The target is a thermonuclease family protein from Alphaproteobacteria.

Target sequence: MVDGDTFWFRGEKIRIADIDTPELSPPRCEHERELGLAAEKRLLDILNSGPLSFKTTARDEDRFGRKLRIVYRERRSVGDILIAQGLARKWQGSRRSWCE

Starting antibody Fv, numbered sequentially along each chain: VH: EVQLVESGPALVKPTQTLTLTCSFSGFSSSLSDLSVSWIRQPPGKALEWLALINSVIGVTYITYSSSLKTRLTISKDTSKSQVVLTMTNMDPVDTATYYCARLDIETELGALGFDLWGRGTLVTVSS VL: QPVLTQPPSASGTPGQRVTISCSGSSSKFGNYYISWYQQVPGTAPKLLIYGNDERPSGVPDRFSGSKSATSASLAISGLQSEDEADYYCAALDSSSGLRWVFGGGTKLTVL

Modelled complex:
């Protein structure tokens, strides 16, 4: 487990496509730290609760070598679950502060 | 059994502040993870979403209807098992039945619908 | 703020299949998660469909939901007299945070 949008699976570093979670390395404020820790824990709970499936995106890896994937549990996107719970945002072309 | 019950005044005068309480009981999970919305319905009219207090793993987010944001405040007190909505500067057009409803967060896969509703409380705003 | 449009009324006879549409004015509609609610007059709404097409336990399988990039539909097959109610769609916009909006509602009459 790396953070709320990145995890290790079978020796590969998986990045959940098209979302952004609060930064933990380092967080810019206490609220961002709390949200980032919550996102990480929720992702872990989801990943450990049952089988996963993956869908590749048009781009297989990002510039850092992470595999870009849409991650599913029971036909529901894990990225979309995190967004719906307020633990992630859909990437919209610019970074928005978590420190409001 | 999880229950939500709305309470507050049945009658409010124009310009007054409305305070509504949603009391909840019967939880099998942490109250810090309960997410609740307020939704209103003027008589004979459509449902209108007002506010959400979203809590996941002890971290709380609050969102409001864009058109009513300046008039609304929502809070949660887990020690009292309550969610409170405050709405300022009431007007006769705010006459409605006010519901509290749970956003389904009891599972790690929830948060996609309001699965438990209180029975509602009618608030009349009259001069 | 986004607007969800539903027909104000729909009707059918017992045994028929009826659909109720829900469409949005925003190009972001494809990012929405749609839920559907039944409201018998004088009662609180009841969740029928969440996550576009999922049915909670206890909801009969003759209720179904579907969603495209531009609209969503609630289908009721085998229409029964107790299905006479108001039906609302609601949306969570996954691209703009945790804001919800309800459609204007559809009054379903069973003839």
């Amino acid at each position: 487990m790396v953070d709320g949008d990145t995890f290790w699976f079978r020796g590969e570093k998986i990045r959940i496509a098209d979302i952004d979670t609060p930064e933990l390395s380092p967080p810019r404020c206490e609220h961002e730290r709390e949200l980032g820790l919550a996102a990480e824990k929720r992702l872990l709970d989801i990943l450990n609760s049952g089988p996963l499936s993956f869908k590749t995106t048009a781009r297989d890896e990002d510039r850092f070598g992470r595999k870009l994937r849409i991650v599913y549990r029971e036909r529901r996107s894990v990225g979309d679950i995190l967004i719906a719970q307020g633990l992630a945002r859909k990437w919209q072309g610019s970074r928005r502060s978590w420190c409001e | 059994e999880v229950q939500l019950v709305e309470s507050g005044p049945a009658l409010v005068k124009p310009t007054q502040t409305l305070t509504l309480t949603c009391s909840f009981s019967g939880f099998s999970s942490s109250l810090s993870d309960l997410s609740v919305s307020w939704i209103r319905q003027p008589p004979g009219k459509a449902l209108e979403w007002l506010a959400l207090i979203n809590s996941v793993i002890g971290v709380t987010y609050i969102t409001y209807s864009s058109s009513l944001k300046t008039r609304l405040t929502i809070s949660k007190d887990t020690s009292k098992s309550q969610v409170v909505l405050t709405m300022t500067n009431m007007d006769p057009v705010d006459t409605a039945t006010y519901y509290c409803a749970r956003l389904d967060i009891e599972t790690e896969l929830g948060a996609l619908g309001f699965d438990l509703w209180g029975r509602g409380t009618l608030v009349t705003v009259s001069s | 703020q986004p607007v969800l449009t539903q027909p104000p009324s729909a009707s059918g006879t017992p045994g028929q299949r009826v659909t109720i549409s829900c469409s949005g004015s925003s190009s972001k509609f494809g990012n929405y998660y749609i839920s559907w609610y039944q409201q018998v007059p004088g009662t609180a709404p009841k969740l029928l469909i969440y996550g576009n097409d999922e049915r909670p336990s206890g909801v009969p399988d003759r209720f179904s939901g579907s969603k495209s990039a531009t609209s969503a539909s609630l289908a009721i097959s085998g229409l029964q007299s107790e299905d006479e109610a108001d039906y609302y769609c609601a949306a969570l916009d996954s691209s703009s945070g945790l804001r919800w909006v309800f459609g204007g509602g559809t009054k379903l009459t069973v003839l």

All structures and binding outcomes here are computed predictions, not assay measurements.

## Light-chain 92

What does light-chain L92A do in CDR-L3? The starting design cannot be placed reliably on the target, so L92 has no known partners.

The swap is expected to hurt. The mutant's position is just as uncertain, leaving no contacts to explain why.

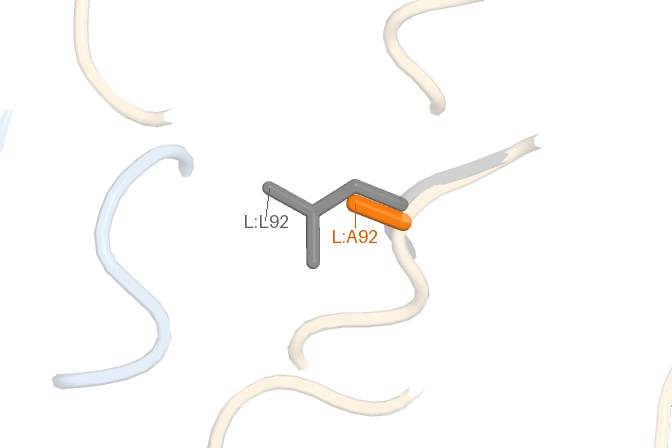
Light-chain L92A, with the old binder overlaid on the new pose and no target residue near enough to draw; close-ups show old side chains in gray, new ones in orange and target residues in blue. Only one of the repeated predictions is pictured each time, with dashes for its possible hydrogen bonds; the text counts only contacts that most of the models share.

## Heavy-chain 109

How does heavy-chain L109T fare, replacing a CDR-H3 leucine whose contacts are unknown?

Predicted affinity stays about the same. The smaller, more polar threonine finds no consistent partner on the target.

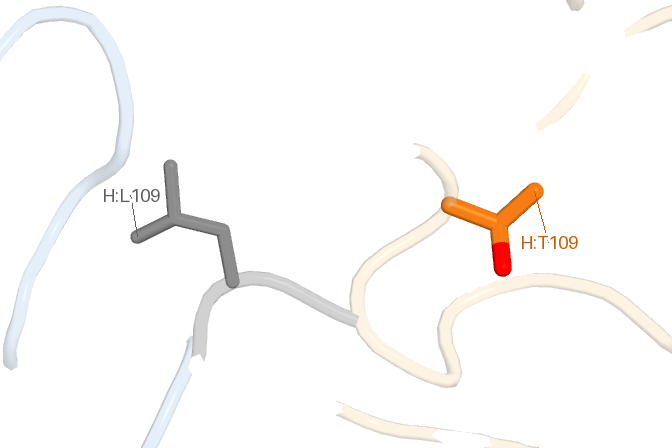
Heavy-chain L109T, with the old binder overlaid on the new pose and no target residue within drawing range.

## Two heavy-chain loops

What happens with heavy-chain I57W + E108I + L109E + A111Q? These CDR-H2 and CDR-H3 positions have no established contacts.

This mutant is predicted to bind more weakly. Its pose is unresolved, and no single swap can be blamed.

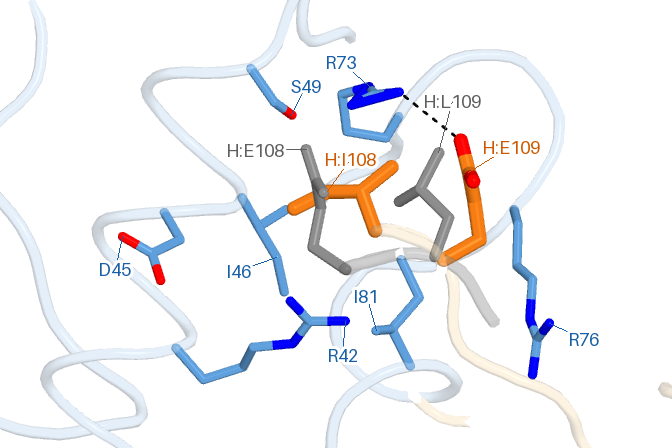
Heavy-chain E108I + L109E, with target R42, I46, R73 and R76 among the residues drawn.

## Heavy-chain 54

What comes of heavy-chain N54L, which trades a polar CDR-H2 residue with no known partner for a hydrophobic one?

The swap is predicted to impair binding. Leucine gives up the amide's hydrogen-bonding ability, but without a dependable pose that explanation is a guess.

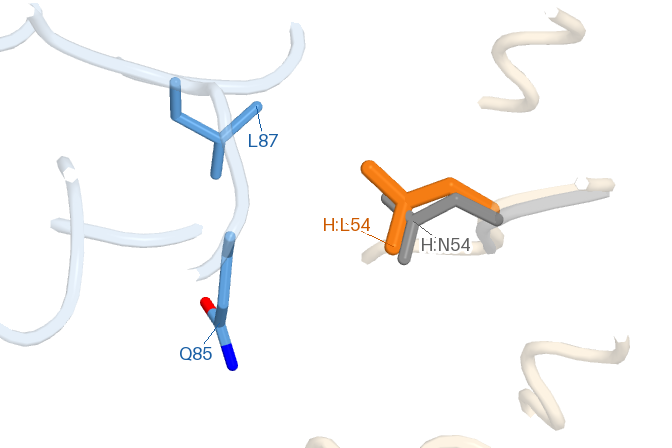
Heavy-chain N54L near target Q85 and L87, with the old binder overlaid on the new pose.

## Heavy-chain 112

How does heavy-chain L112D affect binding? The CDR-H3 leucine's contacts are undetermined.

Predicted affinity decreases. The model again settles on no pose, though a small charged side chain may be a poor substitute for a nonpolar one here.

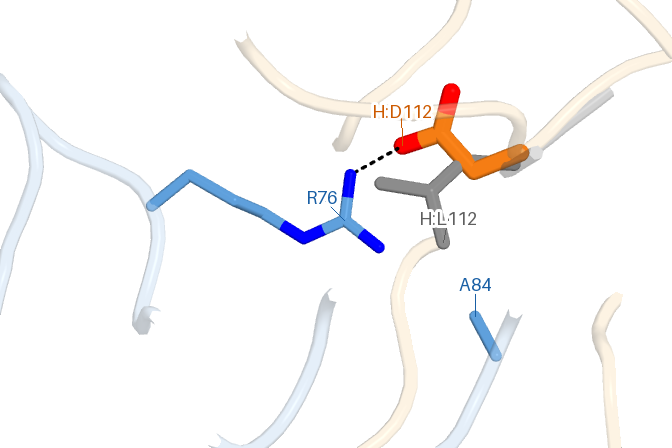
Heavy-chain L112D beside target R76 and A84.

## CDR-H2, CDR-L1 and CDR-L3

What about heavy-chain I57W with light-chain Y33K + S94Y + L98N? None of the old residues has a known partner.

Together they are expected to hurt. The mutant has no trustworthy placement to suggest a cause, and the starting design remains the current lead.

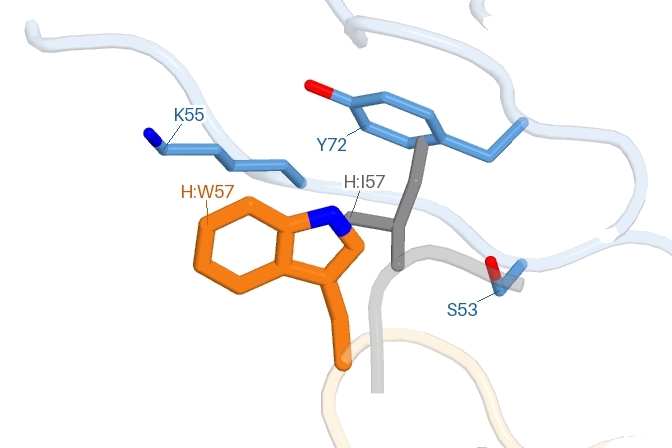
Heavy-chain I57W with target S53, K55 and Y72, the old binder overlaid on the new pose.

## Light-chain 54

What does light-chain E54D do, shortening a CDR-L2 acid whose contacts are unknown?

The mutant is predicted to bind more tightly and becomes the current lead. A pose emerges in which D54 forms salt bridges with R75 and R76 in a target loop. Both side chains are negative, so the gain probably reflects where the shorter aspartate holds its charge.

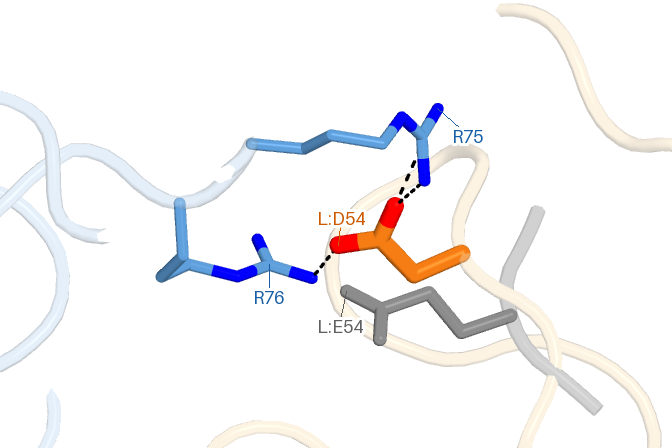
Light-chain E54D beside target R75 and R76.

## Heavy-chain loops and light-chain framework

How do heavy-chain I57T + E108K + L109N and light-chain Y50N fare? Heavy-chain I57 rests against target A38, K41 and R42, E108 grazes R42, I46 and R73, and L109 lies on I81. Light-chain Y50, in the framework, brushes target R76.

Predicted affinity decreases, and the pose becomes uncertain again. Losing nonpolar packing and putting lysine near arginines are plausible causes, but the swaps cannot be judged separately.

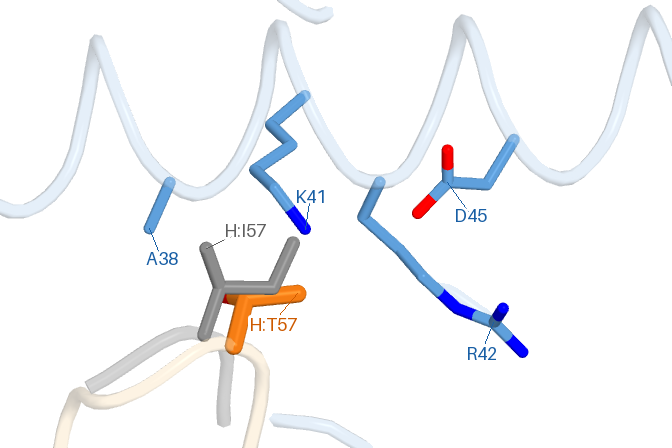
Heavy-chain I57T among target A38, K41, R42 and D45.

## Heavy-chain 107

What follows from heavy-chain T107S, where the CDR-H3 threonine only skims target R42?

Predicted binding is essentially unchanged, and the swap is not kept. Serine makes no lasting contact, suggesting that the threonine's light touch is worth little.

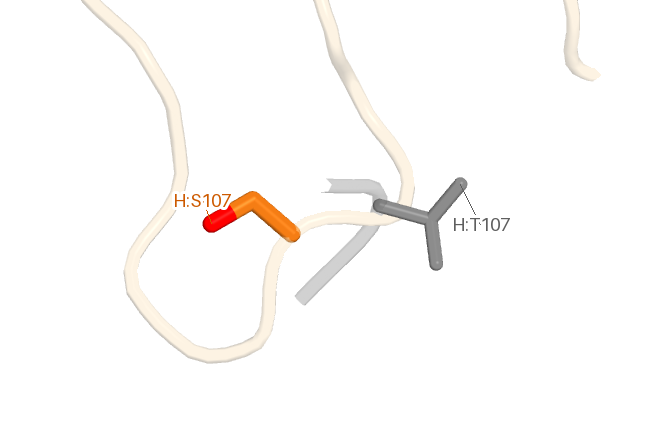
Heavy-chain T107S, with the old binder overlaid on the new pose and no target residue close enough to show.

## Light-chain 31

What does light-chain N31Y do in CDR-L1, where asparagine just reaches target K90?

It is expected to make little difference and is left behind. Tyrosine lies against K90, and heavy-chain L109 gains packing on target R73. Why the extra contact brings no benefit is unclear.

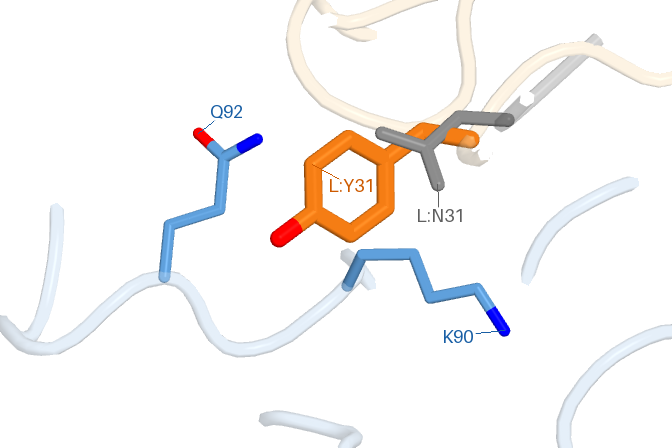
Light-chain N31Y near target K90 and Q92.

## CDR-H2, CDR-H3 and CDR-L2

What happens with heavy-chain I57V + T107Y + L112F and light-chain G51Y? Heavy-chain I57 sits on target A38, K41 and R42, T107 grazes R42, and L112 contacts R76 and A84. Light-chain G51 hydrogen-bonds through its backbone to target R76.

Predicted affinity increases greatly, and all four swaps enter the current lead. Heavy-chain V57 keeps the same partners, Y107 only brushes target R42 and Q85, and F112 covers target D80, I81 and A84. Light-chain Y51 packs against target R76 and D80 and hydrogen-bonds to D80 and the S77 backbone. Nearby, heavy-chain V59 gains contact with target A38, and light-chain Y50 hydrogen-bonds to target R76. The rings at 112 and 51 may fill space along the target helix, although this mutant isolates neither.

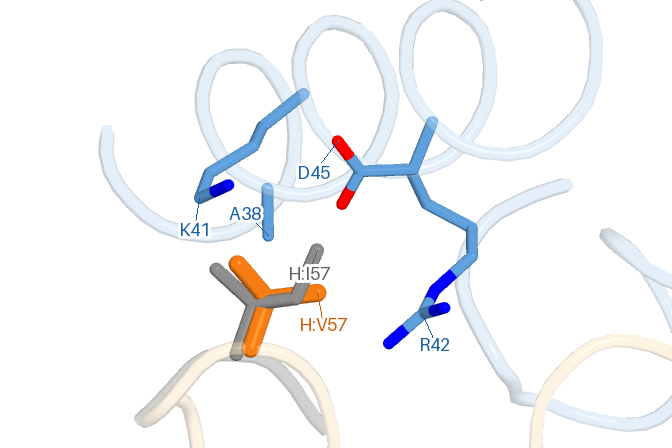
Heavy-chain I57V against target A38, K41, R42 and D45.

## Heavy-chain 112 again

What does heavy-chain F112L do, restoring leucine where phenylalanine covers target D80, I81 and A84?

The reversal is predicted to impair binding, so F112 stays. Leucine retains only A84, and new hydrogen bonds from the heavy-chain backbone, I105 to target Q85 and E108 to target R76, do not compensate. The ring's broader coverage of the helix therefore seems to matter in its own right.

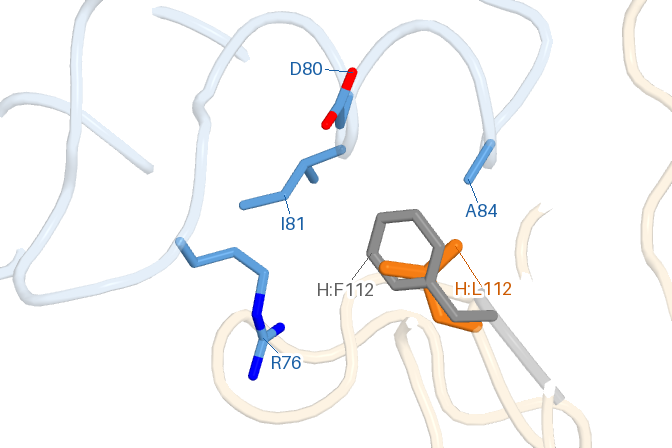
Heavy-chain F112L beside target R76, D80, I81 and A84.

## Heavy-chain 110

How does heavy-chain G110S fare in CDR-H3, where glycine lightly touches target I81 and Q85?

Predicted affinity holds roughly level, so glycine remains. Serine hydrogen-bonds to target R76 and leans on I81. The backbones of heavy-chain Y107 and E108 also bond to R76, and that of I105 to target Q85. These bonds may simply replace ones otherwise made with water.

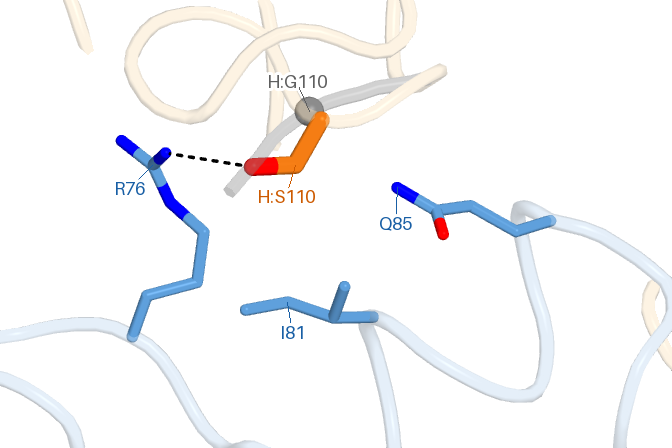
Heavy-chain G110S with target R76, I81 and Q85.

## Three heavy-chain sites and light-chain 51

What comes of heavy-chain Y61R + G110L + F112E with light-chain Y51F? Heavy-chain Y61 in CDR-H2 has no regular partner, G110 skims target I81 and Q85, and F112 covers D80, I81 and A84. Light-chain Y51 lies on target R76 and D80 and hydrogen-bonds to S77 and D80.

This mutant is predicted to bind far more weakly. Heavy-chain R61 reaches target L35 and the G86 backbone, and L110 meets I81, but E112 keeps only A84. Light-chain F51 rests on target R76, I81 and A84 without the hydrogen bonds. Light-chain Y33 gains target I83 and A84, while heavy-chain A111 and light-chain L98 lose A84. Removing the tyrosine hydroxyl and replacing a ring with an acid near target D80 are likely contributors, though their shares are unknown.

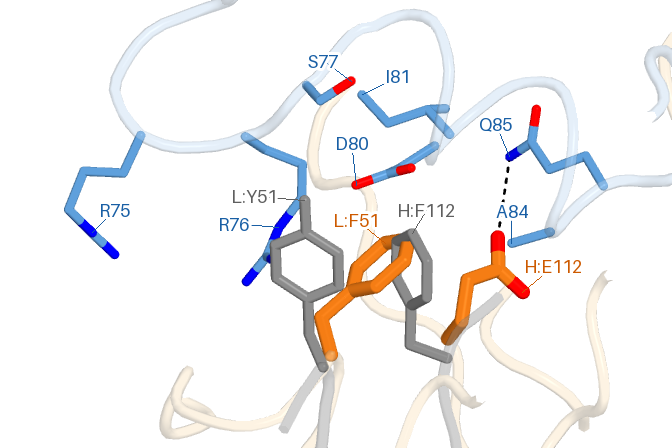
Light-chain Y51F and heavy-chain F112E, with target R76, S77, D80, I81 and A84 among the residues shown.

## Light-chain 33

What does light-chain Y33A do? This CDR-L1 tyrosine both packs against target D80 and hydrogen-bonds to it.

The swap is expected to hurt and is dropped. Alanine makes no stable contact, presumably because it lacks both the reach and the hydroxyl.

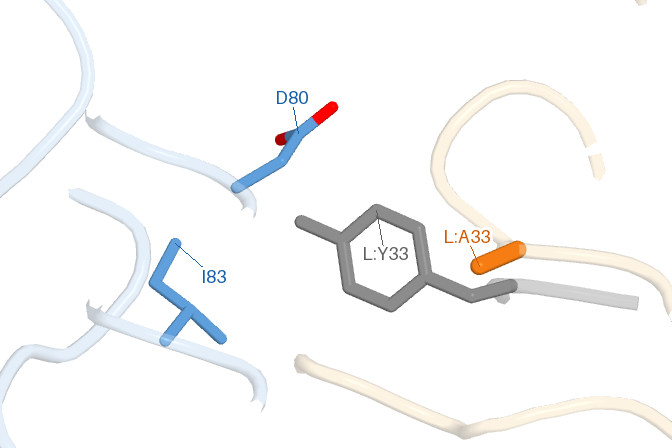
Light-chain Y33A near target D80 and I83.

## Light-chain 50

What follows from light-chain Y50E, at a framework tyrosine that lies against target R76 and hydrogen-bonds to it?

It is predicted to improve binding and joins the current lead. E50 forms a salt bridge with R76, probably a better match for that positive charge than a neutral ring. Heavy-chain E108 gains a hydrogen bond to target S49 and L109 gains packing on I46, while light-chain L98 loses target G86.

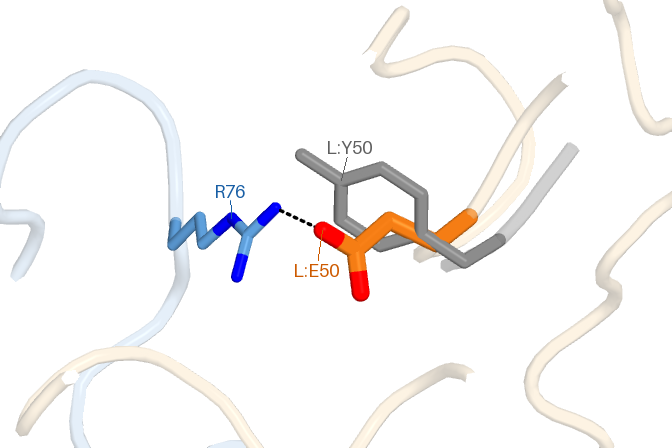
Light-chain Y50E beside target R76.

## What the predictions favor

The best design carries heavy-chain I57V + T107Y + L112F and light-chain Y50E + G51Y + E54D. It is predicted to bind far more tightly than the start, with moderate confidence in its modelled interface.

Final sequence: VH: EVQLVESGPALVKPTQTLTLTCSFSGFSSSLSDLSVSWIRQPPGKALEWLALINSVVGVTYITYSSSLKTRLTISKDTSKSQVVLTMTNMDPVDTATYYCARLDIEYELGAFGFDLWGRGTLVTVSS VL: QPVLTQPPSASGTPGQRVTISCSGSSSKFGNYYISWYQQVPGTAPKLLIEYNDDRPSGVPDRFSGSKSATSASLAISGLQSEDEADYYCAALDSSSGLRWVFGGGTKLTVL

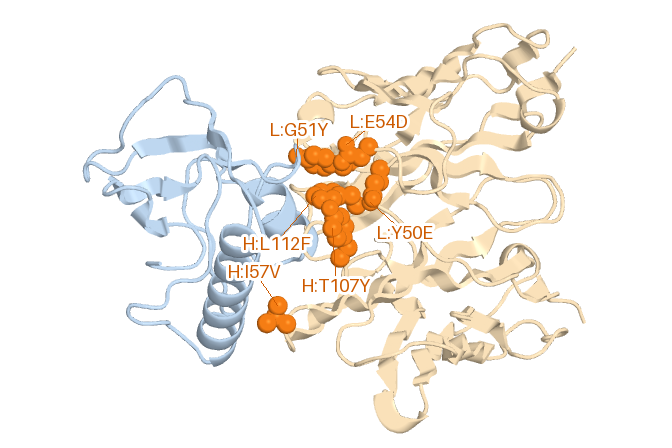
The final complex, with the target pale blue, the binder pale orange and side chains that differ from the start as orange spheres.

The predictions favor acids facing the target's R75 and R76 loop, specifically glutamate at light-chain 50 and aspartate at light-chain 54. Along the target helix from D80 to Q85, they favor phenylalanine at heavy-chain 112 for packing and tyrosines at light-chain 33 and 51 to hydrogen-bond with D80, although Y51 is never tested alone.

Nonpolar residues supply much of the remaining modelled contact. Heavy-chain V57 and V59 lie along the target helix from E34 to R42, heavy-chain L109 meets target I46 and I81, and light-chain L92 and L98 meet target A84. Heavy-chain N54 hydrogen-bonds to the target's Q85 backbone.

The predictions argue against shrinking light-chain 33 or 92 to alanine, putting leucine at heavy-chain 54, or using leucine or an acid in place of the ring at heavy-chain 112. Extra contacts alone, as with light-chain N31Y or heavy-chain G110S, bring no expected gain.